# Designing a minibinder against CheW

The target was the chemotaxis protein CheW from a Gammaproteobacteria bacterium.

Target sequence: MTERVTEIYSLLVPLVDARLIIPRGCVAEVIGFQAPSEMTGAPPWYIGTVPWNGKAVPLVSFEGACGQMIPPASGRSRIVILHCLGTRIEGGNFAIVSQGFPQLVRVSSDVLRPDNSRVFEERAPVICQVRMVNETPLVPDLERLEEMIADETTITG

Starting binder: MKTVEEFYKERVQTFKFFLESPDENSESSGEDDEEEERKLLIKAYREMRALKKEQFKFLKEEKKKQ

This is the structural model for those sequences.
């Protein structure tokens, strides 16, 4: 009876036509949207950098990284600062744009089921889609996003 | 050859195991509790990502034989 069973808190991060589910421990902070410093020659999904915690943090569009249209920013837009899982990004953080304030949820593993109604490309930053009671969020491939960002920041060698 | 459903099941199972992992390091160390959680997150995501890579690597090799 002393065993601690985990229902790990996660954030449901709203996008235009989807939601991401990201464990709370991957999220450093959610901040209000601010115009990024643009990067010359970067692909459209690599929006630029934003200042956070004394450093310039890469900001990306998840939809754009999936090859979809990049939503325009709005008054509902937020910036979700994430902790990198790997070491490719200097400073250890990157960020994505959300289309609304992420919701904190506690997810029981009993209600999570595979959802294969969507097919994703190999290079897409998606691990899988899962089914919850009334939702089918995507589990993002966070290290894939980190690789995509690192390749564009032009580190030679 | 695995089916698309089998590849998905393996990744979802890894995500579910991460959600069910007991917090065995619930001691009051404090300063390293966040590091332990981070290690578990990294492990789970890397396992899921490895399964994804294996799926696509295997499928590419099968197509090249044709």
């Amino acid at each position: 009876m002393t065993e601690r069973v985990t229902e790990i808190y996660s954030l449901l991060v709203p996008l235009v036509d989807a939601r991401l589910i990201i464990p709370r421990g991957c999220v450093a902070e959610v901040i209000g949207f601010q115009a990024p410093s643009e990067m010359t020659g970067a692909p459209p999904w690599y929006i630029g950098t934003v200042p956070w915690n004394g450093k310039a943090v890469p900001l990306v569009s998840f939809e754009g990284a999936c090859g979809q249209m990049i939503p325009p920013a709005s008054g509902r837009s937020r910036i979700v600062i994430l902790h990198c899982l790997g070491t490719r990004i200097e400073g250890g953080n990157f960020a994505i744009v959300s289309q609304g304030f992420p919701q904190l949820v506690r997810v029981s593993s009993d209600v999570l089921r595979p959802d294969n109604s969507r097919v994703f490309e190999e290079r897409a930053p998606v691990i899988c889609q899962v089914r919850m009671v009334n939702e089918t969020p995507l589990v993002p491939d966070l290290e894939r996003l980190e690789e995509m960002i690192a390749d564009e920041t032009t580190i030679t060698g | 050859m695995k089916t698309v459903e089998e590849f998905y099941k393996e990744r979802v199972q890894t995500f579910k195991f991460f959600l069910e992992s007991p917090d065995e390091n619930s001691e009051s160390s404090g300063e390293d509790d966040e590091e332990e959680e981070r290690k578990l997150l990294i492990k789970a995501y890397r396992e899921m990502r490895a399964l994804k890579k294996e799926q696509f690597k295997f499928l590419k090799e099968e197509k090249k034989k044709q």

All structures here were computed, so every effect on binding is a prediction rather than a measurement.

## Along the two binder helices

Step 1 was K16E+R38E+F56S. Predicted affinity sank far below the starting design's, and the changes were dropped. Binder K16 and R38 had hydrogen-bonded to the backbone of target L112 and C84, while F56 had rested against target E121 and E122. Glutamate cannot donate such bonds, but the variant could not be placed reliably, leaving the cause open.

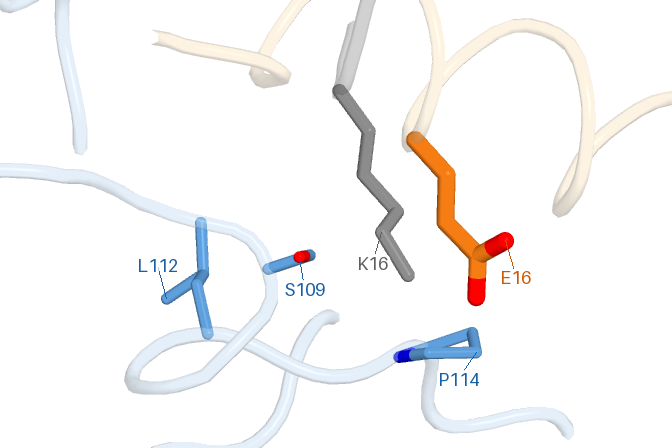
K16E near target S109, L112 and P114, with the old side chain gray, the new one orange and target residues blue. Only one of the repeated predictions is pictured each time, with dashes for its possible hydrogen bonds; the discussion ignores those that don't recur across predictions.

Step 2, Y8L+Y45H, was predicted to bind more strongly and was kept. On the first helix, L8 lost the tyrosine's hydrogen bond but added contact with target P114. On the second, H45 gave up target P23 and V139 and hydrogen-bonded to the backbone of L142 and E143. A smaller, polar ring may suit that exposed backbone, though either change could have been responsible.

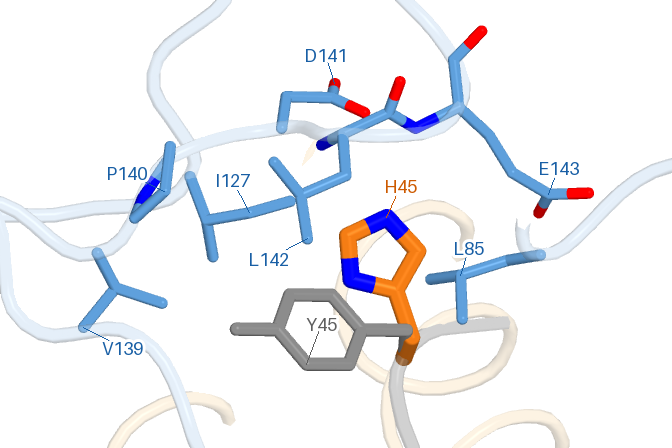
Y45H beside target L85, I127 and D141 to E143.

Step 3 tried R11I+P22A. The modeled hold on the target tightened, and both changes stayed. Binder I11 only grazed target I127, whose backbone the arginine had bonded, while A22 settled against target P23. Replacing proline may have steadied the first helix.

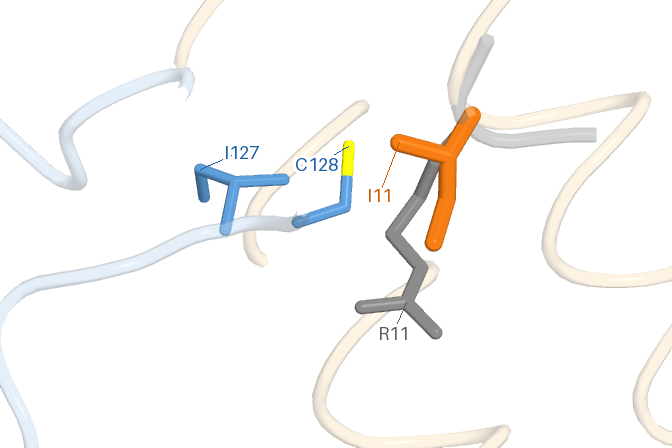
R11I near target I127 and C128.

For step 4, K9E+I42M, the prediction was no real difference in affinity, so neither was adopted. Binder position 9 brushed target P114 with either charge, and methionine met target L85 as isoleucine had, suggesting some tolerance at both sites.

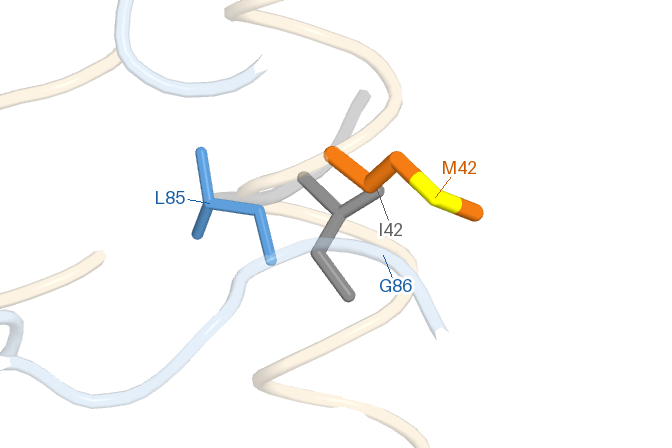
I42M beside target L85 and G86.

## The hydrophobic strands and the acidic patch

In step 5, L19W+R46Y, predicted affinity fell far below the best design so far, which stood. Binder L19 had nestled against target I8 and P23, and R46 had formed a salt bridge with target E143. No dependable complex emerged; tryptophan's bulk, the missing charge or both may have been at fault.

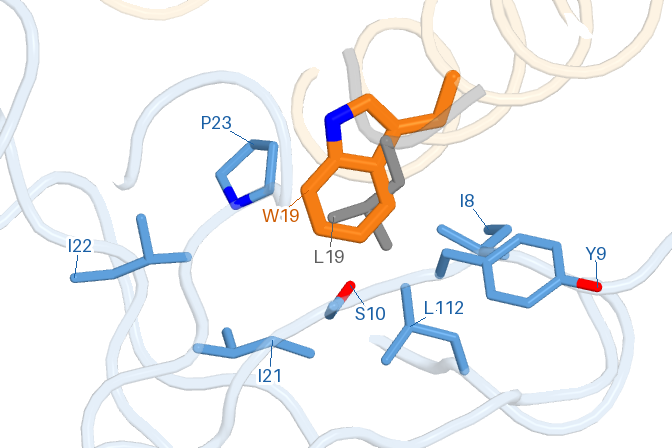
L19W among target I8, I21, P23 and L112.

Step 6, V12E+I42L+R49A, was predicted to bind much less strongly and was discarded. Binder V12 had lain against target L112 to P114, I42 against L85, and R49 had formed salt bridges with D141, E143 and E147. The variant's placement was uncertain, but it put charge at a hydrophobic contact and removed charge facing an acidic cluster, both plausible costs.

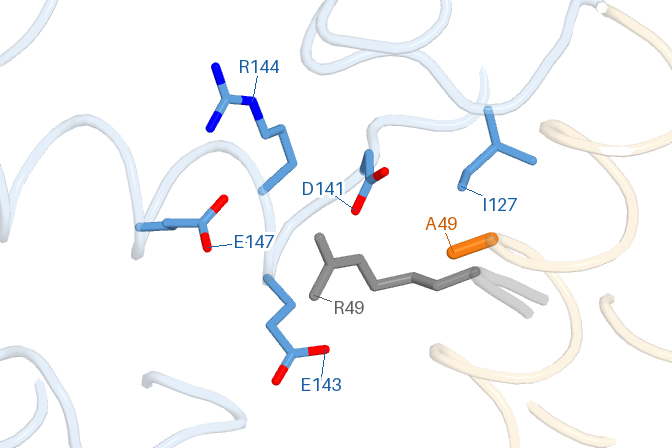
R49A facing target D141, E143, R144 and E147.

Step 7 changed only K52I. The computed hold became far looser, so lysine stayed. Binder K52 had hydrogen-bonded to the backbone of target E122, A124 and V126 and paired with D141. Isoleucine can do neither, which probably explains why the variant found no convincing fit.

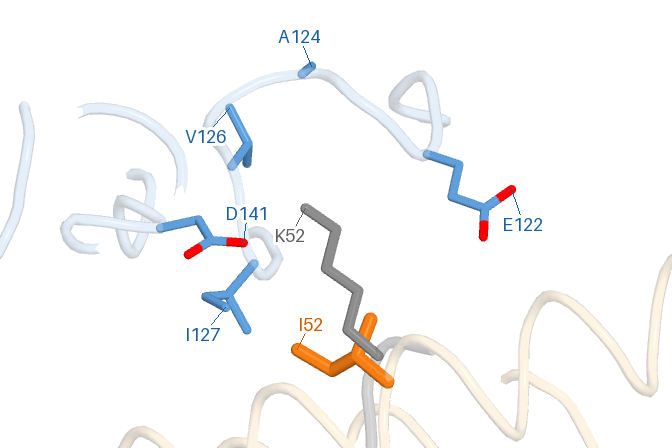
K52I laid onto the earlier design's pose, near target E122, A124, V126 and D141.

Step 8, V12A, gave a predicted loss in affinity and was set aside. Valine had covered target L112, R113 and P114, whereas alanine scarcely reached P114. Binder K16 also lost its backbone bonds to target S109 and L112, so valine's bulk seems to help seat this stretch of helix.

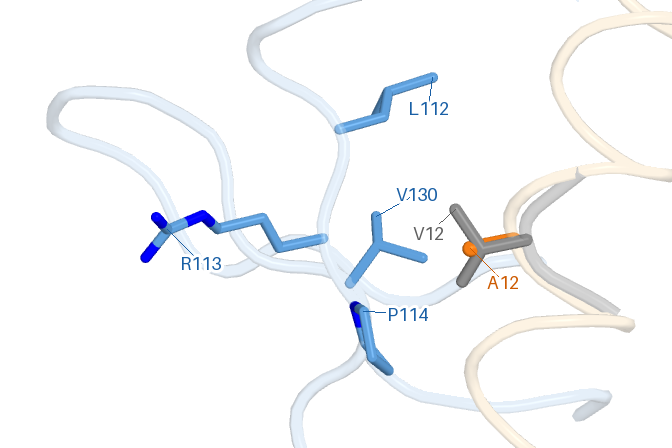
V12A near target L112, R113, P114 and V130.

With step 9, I11L+F15Y+A22N+K60V, predicted affinity sank below the best design so far, and nothing carried forward. Binder Y15 gained a hydrogen bond to target I21's backbone but lost V139. L11 remained marginal, N22 left target P23, and V60 lost the salt bridge to E122. Added polarity at a hydrophobic patch was one possible cause among several.

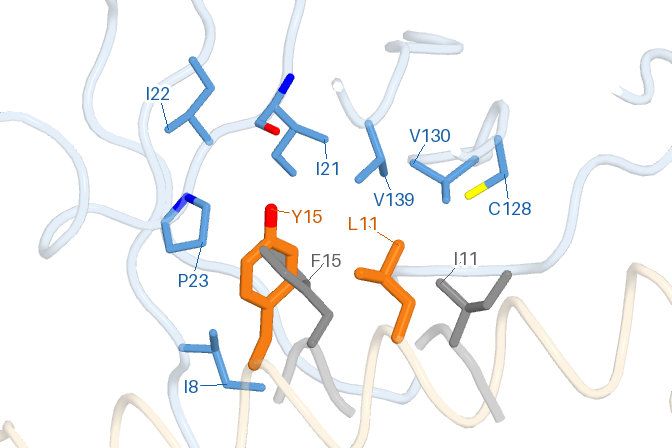
F15Y and I11L near target I21, P23, C128 and V139, with the old binder laid onto the new pose.

## The edges of the interface

Step 10, E24R+K57E, was predicted to bind more strongly and was kept. Neither binder position touched the target consistently, before or after. Elsewhere, binder K52 and K53 gained contact with target E122 while other contacts faded, leaving no clear explanation.

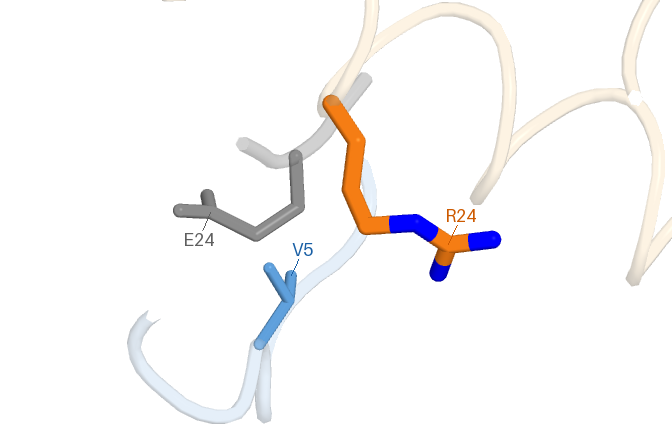
E24R near target V5, with the old binder laid onto the new pose.

Step 11 was D23A alone. The modeled hold tightened, and alanine was retained. Binder D23 had hydrogen-bonded to target Y9's backbone and paired with target R24, yet A23 merely brushed target I8. The contacts did not explain the gain; alanine's stronger preference for helices might.

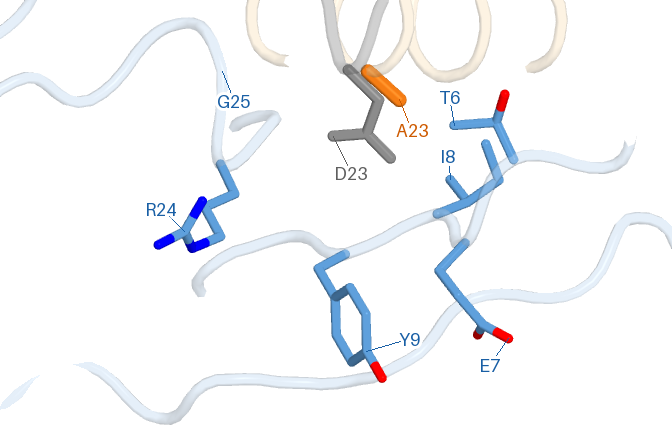
D23A near target I8, Y9 and R24.

Step 12, L41R+R49A, brought a large predicted loss and was rejected. Binder L41 had leaned on target L85, and R49 on the acidic cluster. As in step 6, a variant lacking R49 had no trustworthy placement, although putting arginine beside a target leucine could also have hurt.

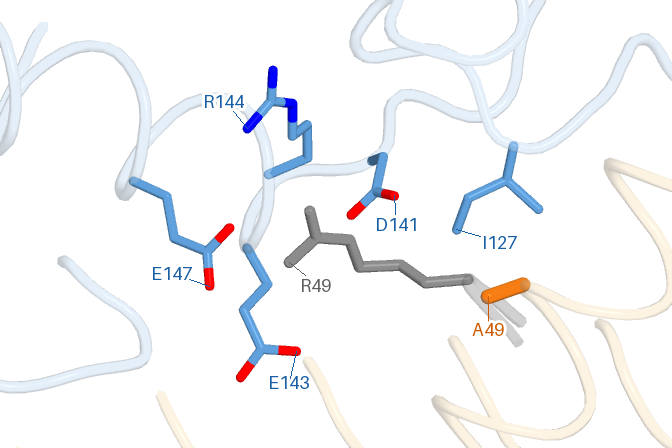
R49A opposite target D141, E143 and E147.

Step 13 combined F17V+E20V+S26E+K60R. Predicted affinity rose above the best design so far, and all four stayed. Binder E26 formed a salt bridge with target R24 and a hydrogen bond to G25's backbone, where serine had hardly reached. R60 paired with target E122, V20 grazed I8, and V17 stayed clear. The new charge pairs were plausible contributors.

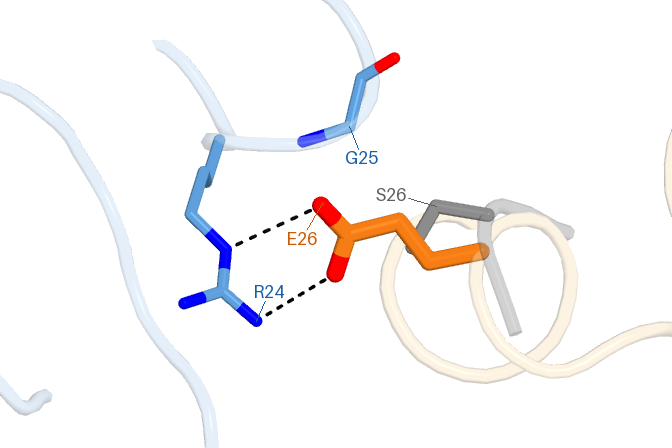
S26E beside target R24 and G25.

Step 14, N25L+F56I+F58A, was predicted to bind more strongly and was adopted. Binder positions 25 and 58 remained off the target, and I56 kept target E122 but lost E121. Binder L8 gained contact with target P114, D115 and C128, so the benefit may have been indirect.

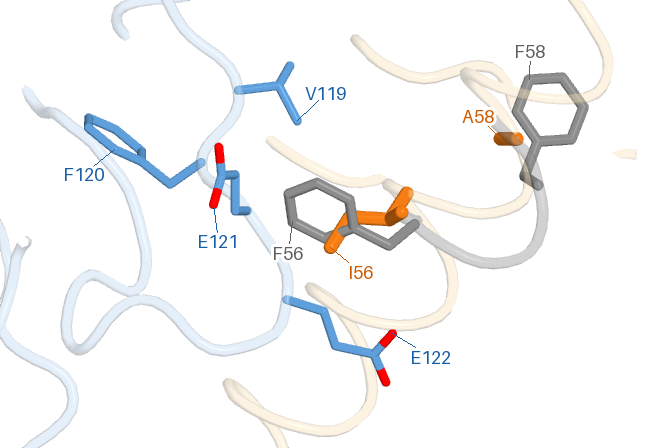
F56I and F58A near target V119 to E122.

## Central and outlying contacts

Step 15 was A23G+E26L+I42L+M48F. The computed hold loosened greatly, and the set was dropped. Binder L26 lost the polar bonds to target R24 and G25, G23 lost contact, and L42 still met target L85. F48 reached beyond target I127 to C128 and V139, while binder L8 lost C128. Lost charge pairing, glycine's flexibility or crowding could each have contributed.

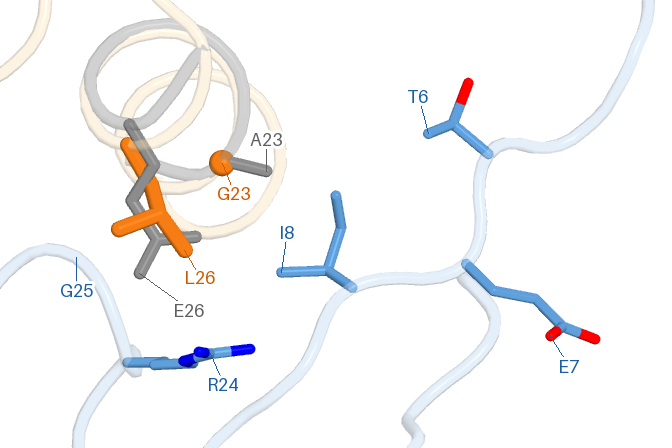
E26L and A23G near target T6 to I8, R24 and G25.

Step 16, A23N+R24E+H45Y+E57K, gave a predicted loss in affinity and was not kept. Binder N23 gained a bond to target E7's backbone, but E24 lost the salt bridge that arginine by then made with target E3. Y45 lost histidine's bond to target L142, and K57 touched nothing steadily. This agreed with steps 2 and 10 without isolating any change.

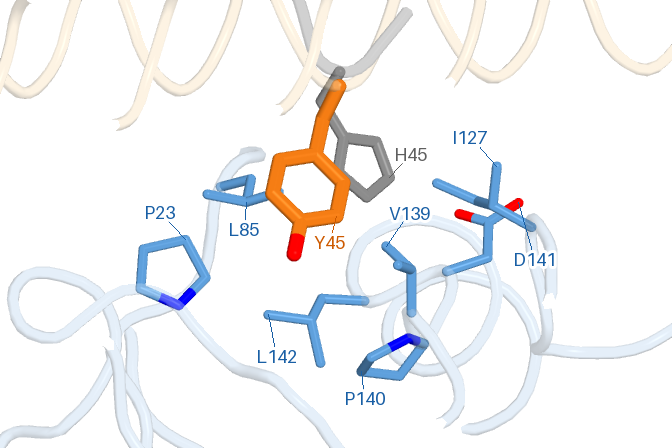
H45Y among target P23, L85, I127 and L142.

In step 17, V4T+L59I, predicted affinity stayed level with the best design so far, which was retained. Binder T4 lost a faint contact with target V119, and I59 met V119 as leucine had, suggesting a forgiving edge.

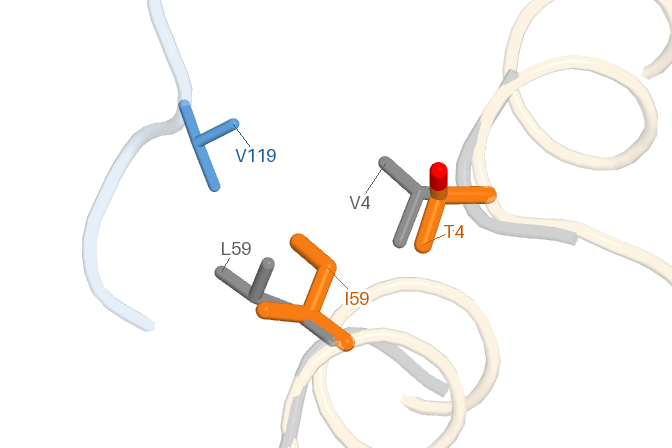
L59I and V4T near target V119.

Step 18, L19P+R24H+E27Q, was predicted to bind far less strongly and was discarded. Binder L19 had contacted target I8 and P23, R24 had paired with E3, and E27 had touched T6. No reliable complex was obtained. Proline may have broken the helix, though the other changes were not tested separately.

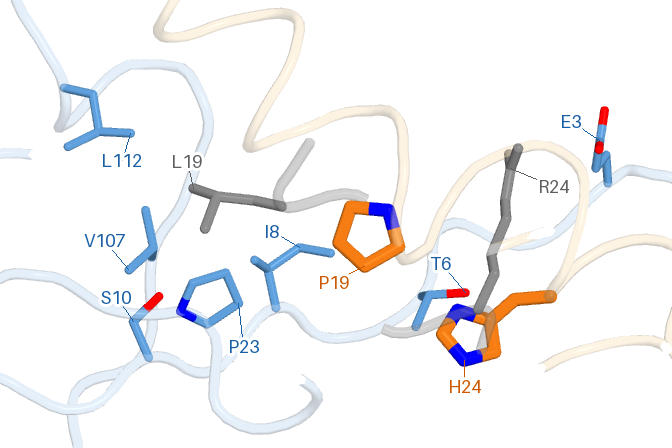
L19P and R24H laid onto the earlier design's pose, near target E3, T6, I8 and P23.

## What CheW wants from a binder

The best design overall came from step 14, with predicted binding far stronger than at the start.

Final binder: MKTVEEFLKEIVQTFKVFLVSAARLEESSGEDDEEEERKLLIKAHREMRALKKEQIEALREEKKKQ

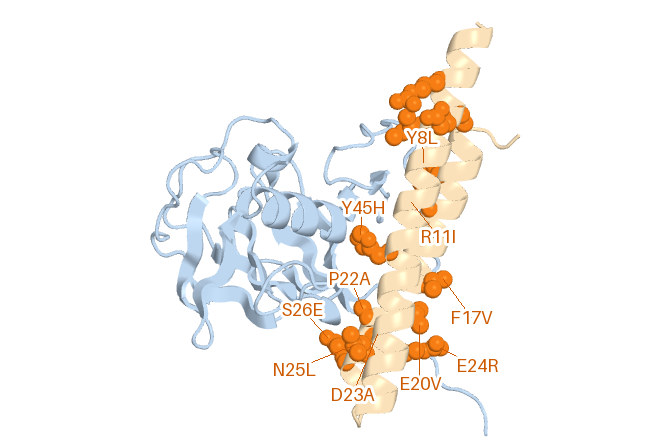
The final complex, target pale blue and binder pale orange, with side chains that differ from the start as orange spheres.

On the binder's first helix, the predictions favor hydrophobic side chains: L8 and V12 at target P114, F15 at I21, L112 and V139, and F18 and L19 at P23. Binder K16 adds a backbone hydrogen bond, A23 is preferred to aspartate, and R24 and E26 complement target E3 and R24.

On the second helix, they favor hydrophobic positions 41 and 42 against target L85, M48 against I127, and H45 bonding to L142's backbone. Binder R46 and R49 supply positive charge for the acidic cluster, and K52 donates hydrogen bonds to the loop backbone from target E121 to V126.

The clearest things to avoid, each tested alone, are shrinking binder V12 and making K52 hydrophobic. Combined changes also argue, less directly, against removing R49, placing charge at hydrophobic contacts, and putting tryptophan or proline at position 19.